# Editing a minibinder against a Streptomyces pentapeptide repeat-containing protein

The surface under study lay near the N-terminus of a pentapeptide repeat-containing protein from Streptomyces. It offered exposed strand edges, a row of hydrophobic side chains and several charged residues. A 79-residue minibinder covered it, pairing its fourth and fifth strands with the target's backbone.

Target sequence: MLDDVLFEGCKLDFTTFEKVRATGPVAFISCVLTEATFTDCDLSDAVFTDCTLRLTEFGAGRYRNTDFRENDLSQICGVANLAKVRIDPGQQSALAEALVNELDITIGDD

Starting binder sequence: MEVLDSAIIKLTKKAAGNLVRGTFRDPELPEPATVEVGFDEETDEFIVRADGVDSGLVIRIEELTEDSLTLSIELFRRQ

Backbone model:
Amino acid sequence: MLDDVLFEGCKLDFTTFEKVRATGPVAFISCVLTEATFTDCDLSDAVFTDCTLRLTEFGAGRYRNTDFRENDLSQICGVANLAKVRIDPGQQSALAEALVNELDITIGDD
Amino acid sequence: MEVLDSAIIKLTKKAAGNLVRGTFRDPELPEPATVEVGFDEETDEFIVRADGVDSGLVIRIEELTEDSLTLSIELFRRQ
């Protein structure tokens, strides 16, 4: 786990990360990932910190122990793929909001 | 979706200069997209700094070893 790749301060709006598989974990720190997509990636043990994750899609892949603490998760897509990730307790409602929006669930009276 | 530009970026940690930079141009935008790869000897990490501007990038890690990082970068026109 000593051969890390760090994406630092990147503006990666609309970017697709495809088949990101590394011998060590990757980290994204202070990146703008608005409408970016991760597809067919192994993000096990990856870290996202202080990122803009608006409409960021986490597609099919591996996410064991991926650390999403210190991010606003309320607008991500692909929540159903994020098995075994790490969040803080304060992020639970944001993650639920993302899932409700993705599934187009109606809340309240209509 | 049309590939407008592409490159392979490889940095070995023994390379002089310790920084490789690619630029990727969309003629409809005033500034090119850029991807820089460097190596930080204090943290023993490859550092990527990228600015895709308003263009779409596709980024793949083709190889990561103790001594090198190879990225495949493609630029697409965003719809």

All structures and outcomes here were computed from models of the interface, not measured. Each step made one edit to the current lead, the best design up to that point, and was compared with it.

## Step 1: L69S

L69, on the binder's sixth strand, rested against target V5. Introduced into this binder, L69S was a large predicted setback for binding. The variant had no reliable docked position. Serine was probably too small and polar to cover the valine, and the starting design remained the lead.

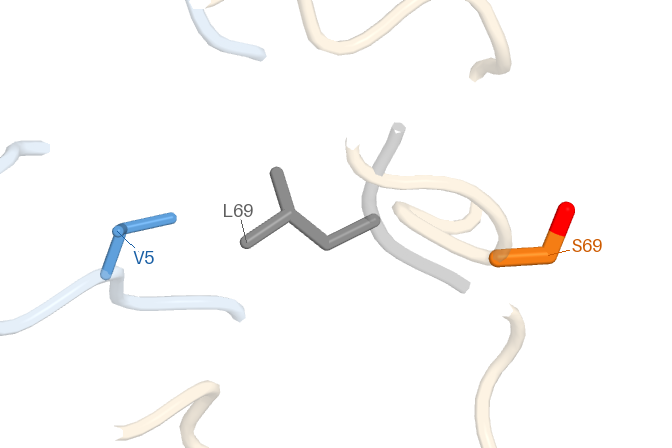
Binder edit L69S near target V5, overlaid on the earlier design's pose, with the old side chain gray, the new one orange and target residues blue. Each close-up shows one of several predicted models, with close polar atoms joined by dashes; the text follows the consensus of the predictions, so the two can differ.

## Step 2: R60P

R60, on the binder's fifth strand, lay against target E18 and formed a salt bridge with it. R60P yielded a binder predicted to grip the target far less firmly than the current lead. Its placement was uncertain, and the edit was dropped. Proline removed the positive charge and may also have distorted a strand that paired with the target.

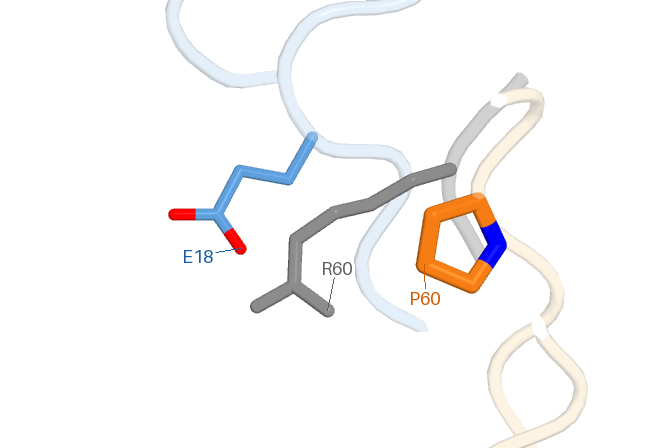
R60P near target E18, overlaid on the earlier design's pose.

## Step 3: G52P

G52, in the binder loop after the fourth strand, made a backbone hydrogen bond with target K11. All told, the G52P variant was predicted to bind much more weakly. No trustworthy complex emerged, and glycine stayed. Proline lacks an amide hydrogen and restricts the backbone, so it probably could not reproduce the turn that glycine allowed.

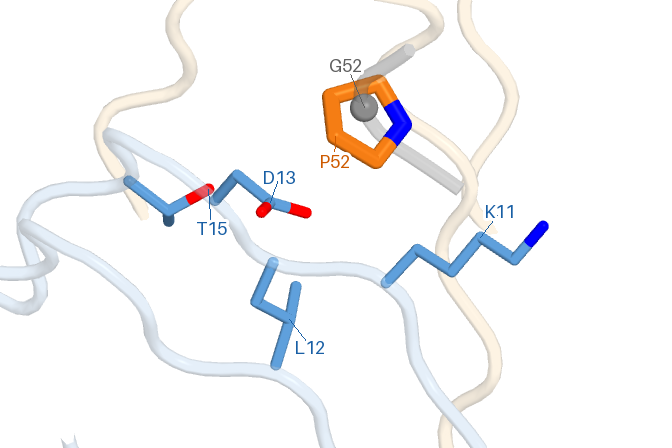
G52P with target K11, L12, D13 and T15.

## Step 4: L57F

L57, on the binder's fifth strand, touched target T15 and paired its backbone with target T16. The binder with L57F was a stronger predicted hit than the current lead. Phenylalanine kept those contacts, reached target L12 and added a hydrogen bond from its backbone to T15. The larger ring likely filled hydrophobic space that leucine had left open. L57F was carried forward as the new lead.

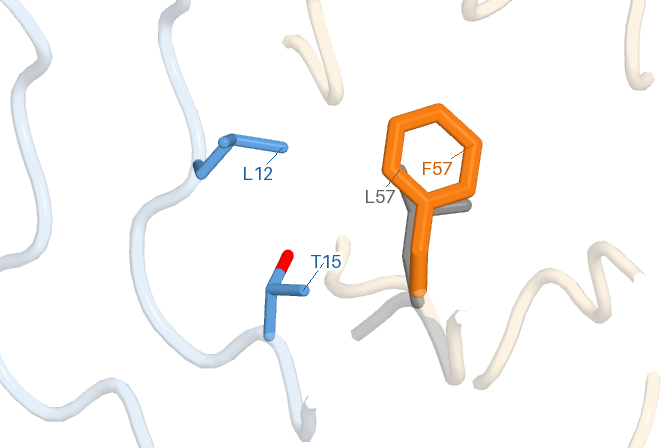
L57F with target L12 and T15.

## Step 5: F57N

Binder F57 now lay against target L12 and T15, with its backbone bonded to T15 and T16. Introduced into the lead, F57N was a major setback for predicted binding. The variant could not be placed with confidence and was set aside. A short, polar amide was presumably a poor substitute for the ring beside L12.

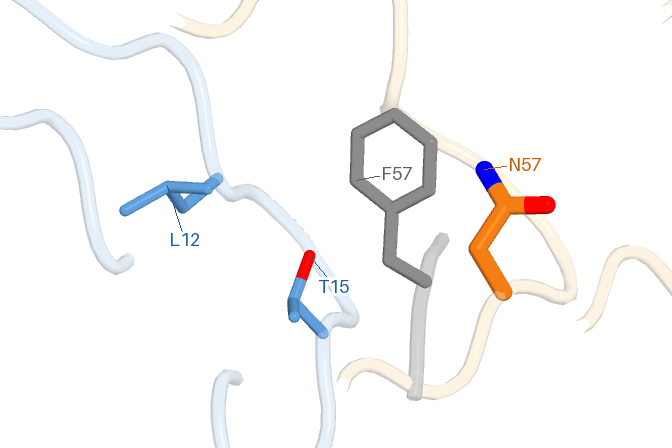
F57N with target L12 and T15.

## Step 6: A50Y

A50, on the binder's fourth strand, touched target C10 and shared a backbone hydrogen bond with target K11. A50Y gave a binder expected to hold the target far less firmly than the current lead. With no dependable pose, the cause could only be inferred: tyrosine may have been too bulky for the space alanine occupied. The lead kept A50.

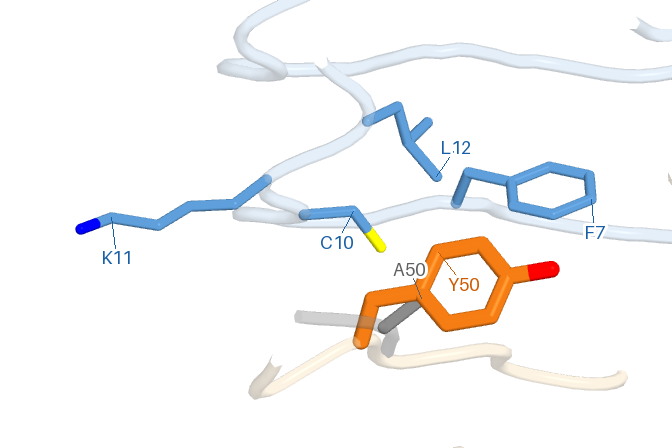
A50Y with target F7, C10, K11 and L12.

## Step 7: I59K

I59, on the binder's fifth strand, packed against target T15 and F17 and paired its backbone with target T16 and E18. Overall, the I59K variant bound much more weakly in the prediction. Its docking was unresolved, and it was not kept. Lysine would probably have buried a charge among largely nonpolar side chains, while giving up a branched residue well suited to a strand.

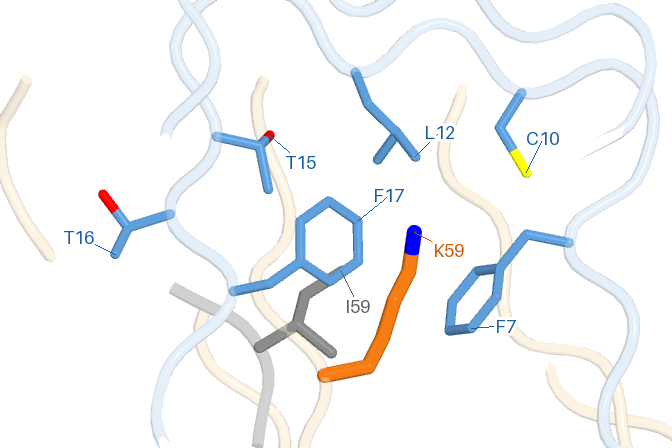
I59K overlaid on the earlier design's pose, with target F7, C10, L12, T15, T16 and F17.

## Step 8: A50F

This edit replaced the binder's A50 methyl group, which sat against target C10, with a benzyl group. The A50F binder was a weaker predicted hit than the current lead, which stayed in place.

F50 kept the C10 contact and the K11 backbone bond, and also reached target F7 and L12. However, binder F57 lost L12, binder D51 lost its contact with K11, and a backbone hydrogen bond from binder V53 to K11 disappeared. The ring seemed to gain its contacts by displacing its neighbors.

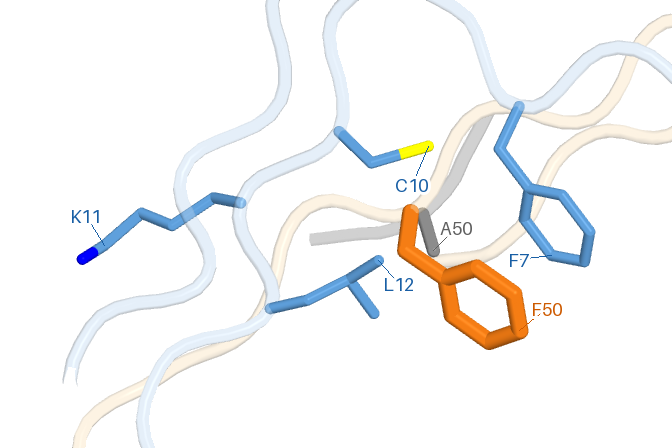
A50F with target F7, C10, K11 and L12.

## Step 9: L69M

Methionine replaced binder L69, the leucine that covered target V5. In this binder, L69M was a neutral change for predicted binding. M69 still touched V5. Together with the serine result, this suggested that the position needed a sizeable hydrophobic side chain but tolerated a different shape. The lead retained leucine.

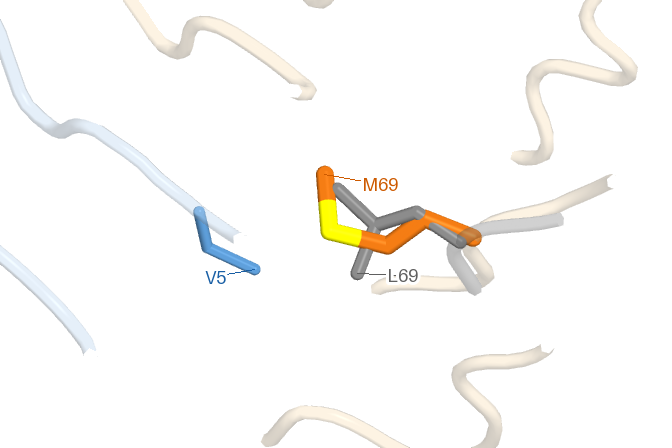
L69M with target V5.

## Step 10: G52I

G52I put a branched side chain on the binder loop residue whose backbone bonded to target K11. It yielded a binder with a far weaker modelled grip than the current lead and was discarded. I52 kept that bond and touched target L12, but binder D51 and V53 both lost their contacts with K11. As with proline, the likely problem was a loop shape that depended on glycine's freedom.

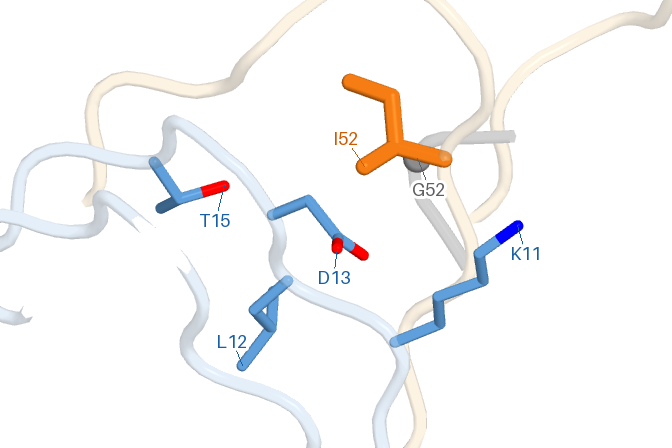
G52I with target K11, L12, D13 and T15.

## Step 11: A50P

Proline replaced binder A50, which touched target C10 and paired with the backbone of target K11. On the whole, the A50P variant was computed to bind far more weakly. It settled into no credible pose, so alanine stayed. Although fairly small, proline cannot donate a backbone hydrogen bond and probably disrupted the strand pairing.

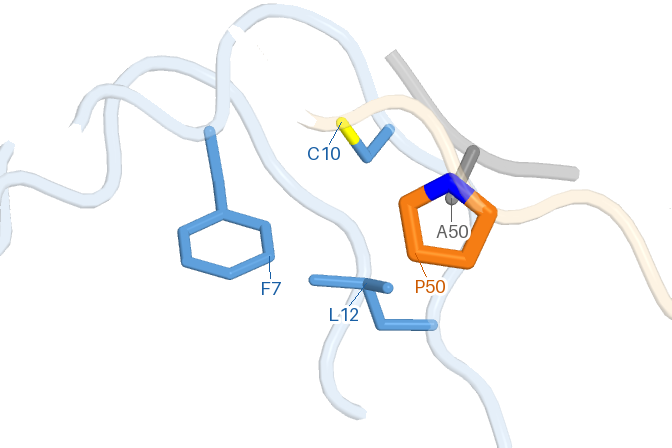
A50P with target F7, C10 and L12.

## Step 12: F57I

F57I exchanged the binder ring lying on target L12 and T15 for a branched aliphatic side chain. This binder was a much weaker predicted hit than the current lead and was not adopted. I57 still touched T15 and paired with target T16, but it lost L12 and the backbone bond to T15. Binder V53 also lost its bond to target K11. Hydrophobicity alone was apparently insufficient without the ring's reach.

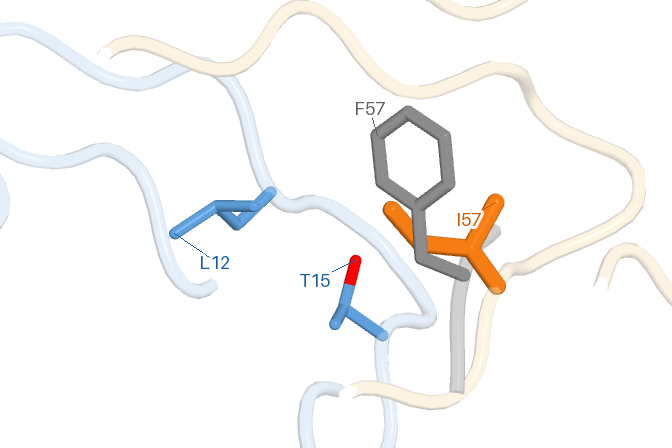
F57I with target L12 and T15.

## Step 13: R60H

Histidine replaced binder R60, the salt-bridge partner of target E18. Introduced into the lead, R60H was a setback for predicted binding, so arginine stayed. H60 still touched E18 but formed no salt bridge, plausibly because histidine is shorter and mostly uncharged at neutral pH. Binder L69 also lost contact with target V5, so the charge may not have been the whole explanation.

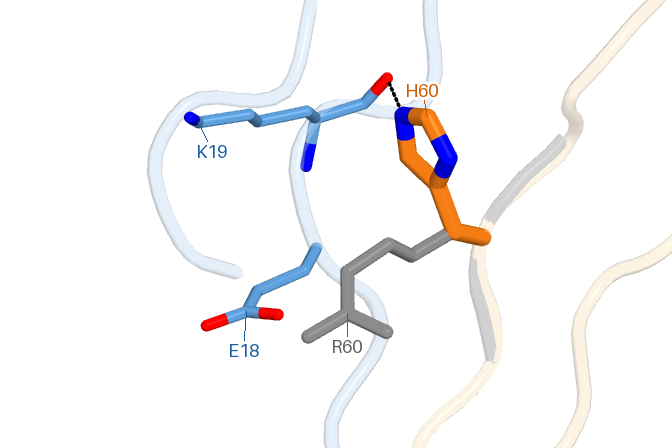
R60H with target E18 and K19.

## Step 14: F57A

F57A trimmed the binder's phenylalanine, packed against target L12 and T15, to a methyl group. The resulting binder was predicted to grip far less firmly than the current lead and went no further.

A57 retained only the backbone pairing with target T16. Binder D51, G52 and V53 all lost their contacts with target K11, and binder D54 came close to the like-charged target D13. This suggested that the ring also helped position the neighboring loop.

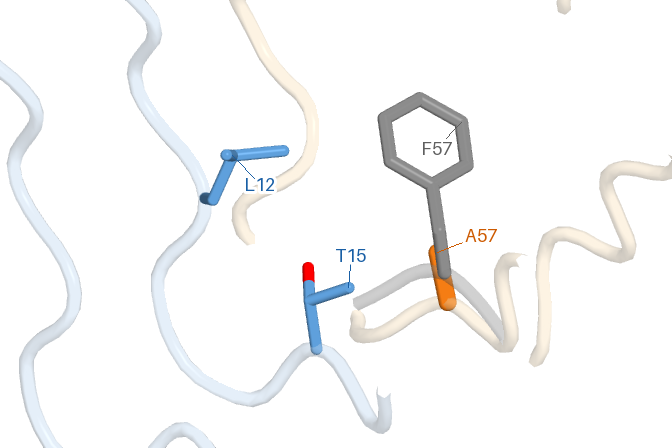
F57A with target L12 and T15.

## Step 15: F57H

F57H placed a smaller, polar ring at the binder position facing target L12 and T15. All told, this variant was expected to bind much more weakly. The model gave it no convincing placement, and F57 stayed. Aromatic character alone did not seem to be enough, since only phenylalanine's combination of size and hydrophobicity had improved on leucine.

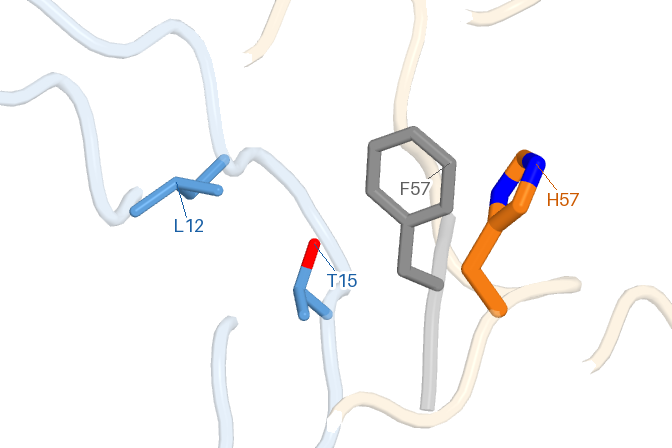
F57H with target L12 and T15.

## Step 16: A50N

A50N introduced an amide at the binder position that touched target C10 and paired with target K11. The variant was a weaker predicted hit than the current lead and was passed over. N50 still touched C10, but a side-chain hydrogen bond to K11's backbone replaced the backbone pairing. Binder D51, G52 and V53 lost their K11 contacts too. The new bond probably came at the expense of the loop's fit.

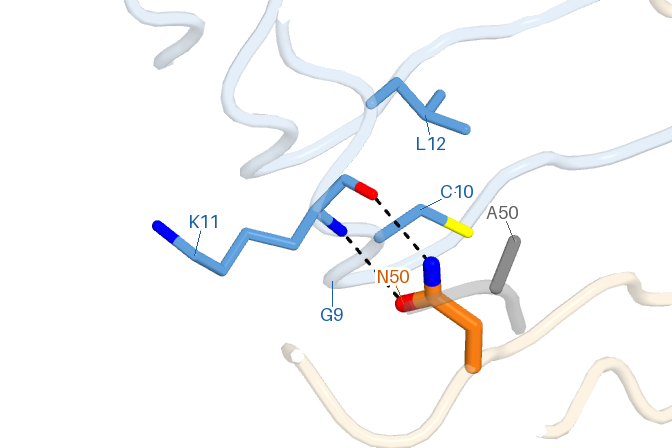
A50N with target G9, C10, K11 and L12.

## Step 17: A50T

A50T added a hydroxyl and a methyl group to binder A50, beside target C10 and K11. Placed in the lead, it was a predicted setback for binding, and alanine was retained. T50 touched target C10 and L12, and bonded to K11's backbone through its side chain instead of its own backbone. Binder D51 and G52 lost K11, and binder F57 lost L12. Even modest extra bulk appeared to crowd this site.

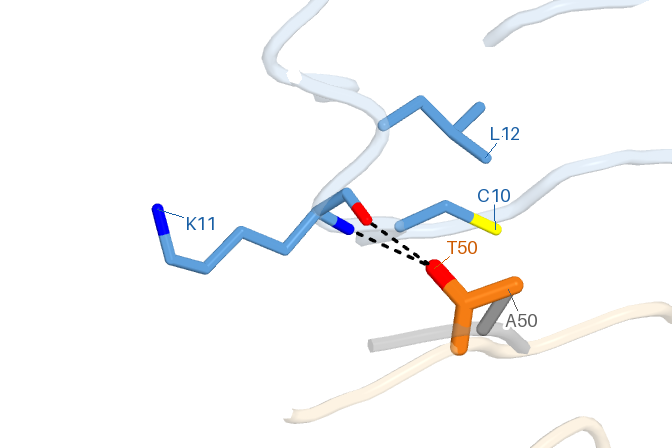
A50T with target C10, K11 and L12.

## Step 18: L64S

L64, on the binder's fifth strand, touched target D3, V5 and A22 in the current lead. L64S yielded a binder predicted to grip the target more firmly. S64 gave up D3 and V5, kept A22 and made a hydrogen bond to the backbone of target T23. That bond likely outweighed the lost packing, particularly as binder L69 still covered V5. L64S was carried forward.

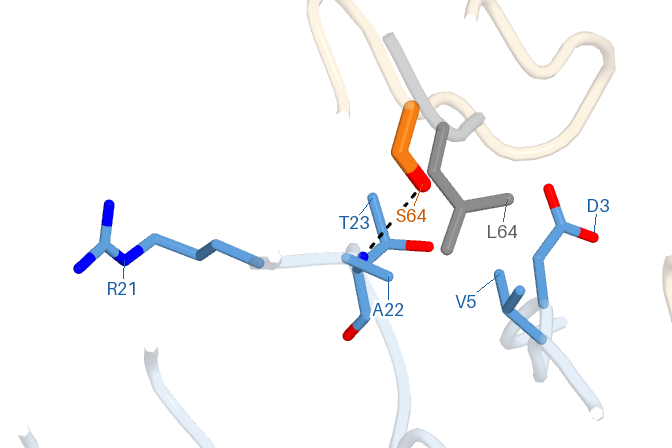
L64S with target D3, V5, R21, A22 and T23.

## The resulting design

The best design overall was L57F/L64S. Its interface was modelled with confidence, and its predicted binding was far better than that of the starting design.

Final binder sequence: MEVLDSAIIKLTKKAAGNLVRGTFRDPELPEPATVEVGFDEETDEFIVRADGVDSGFVIRIEESTEDSLTLSIELFRRQ

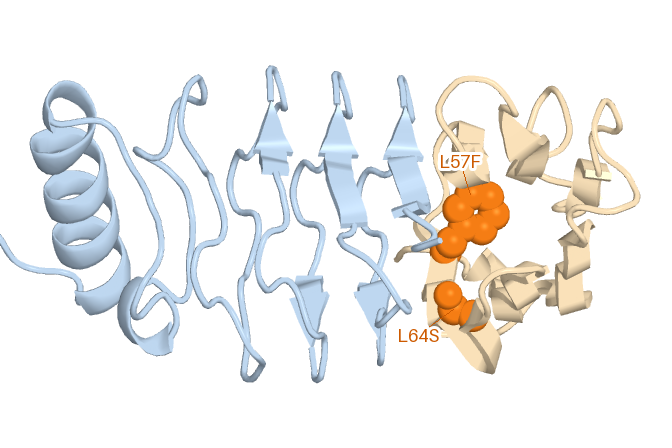
The whole final complex, with the target pale blue, the binder pale orange and the side chains changed by L57F/L64S as orange spheres.

## What this target wanted from a binder

The predictions favored intact backbone pairing along both binder strands. Binder F46, V48 and A50 paired with target D4, L6, E8 and K11, while binder F57 and I59 paired with target T16 and E18. Alanine at binder position 50 and glycine at 52 outperformed every replacement tried, apparently by letting the loop lie against target K11.

Among the binder's other side chains, the models preferred phenylalanine at 57 beside target L12, isoleucine over lysine at 59 against target T15 and F17, and leucine or methionine at 69 over target V5. They also favored arginine at 60 for the salt bridge with target E18, and serine at 64 to reach the backbone of target T23. Binder I47, V48, R49, I61 and R78 contacted target L6, F7, E8, V20 and F14, respectively, but were never varied.

The predictions argued against proline at binder positions 50, 52 and 60, added bulk at 50 or 52, a smaller or polar side chain at 57, and polar replacements at 59 or 69. New contacts did not improve predicted binding when they came with the loss of existing ones around target K11 and L12.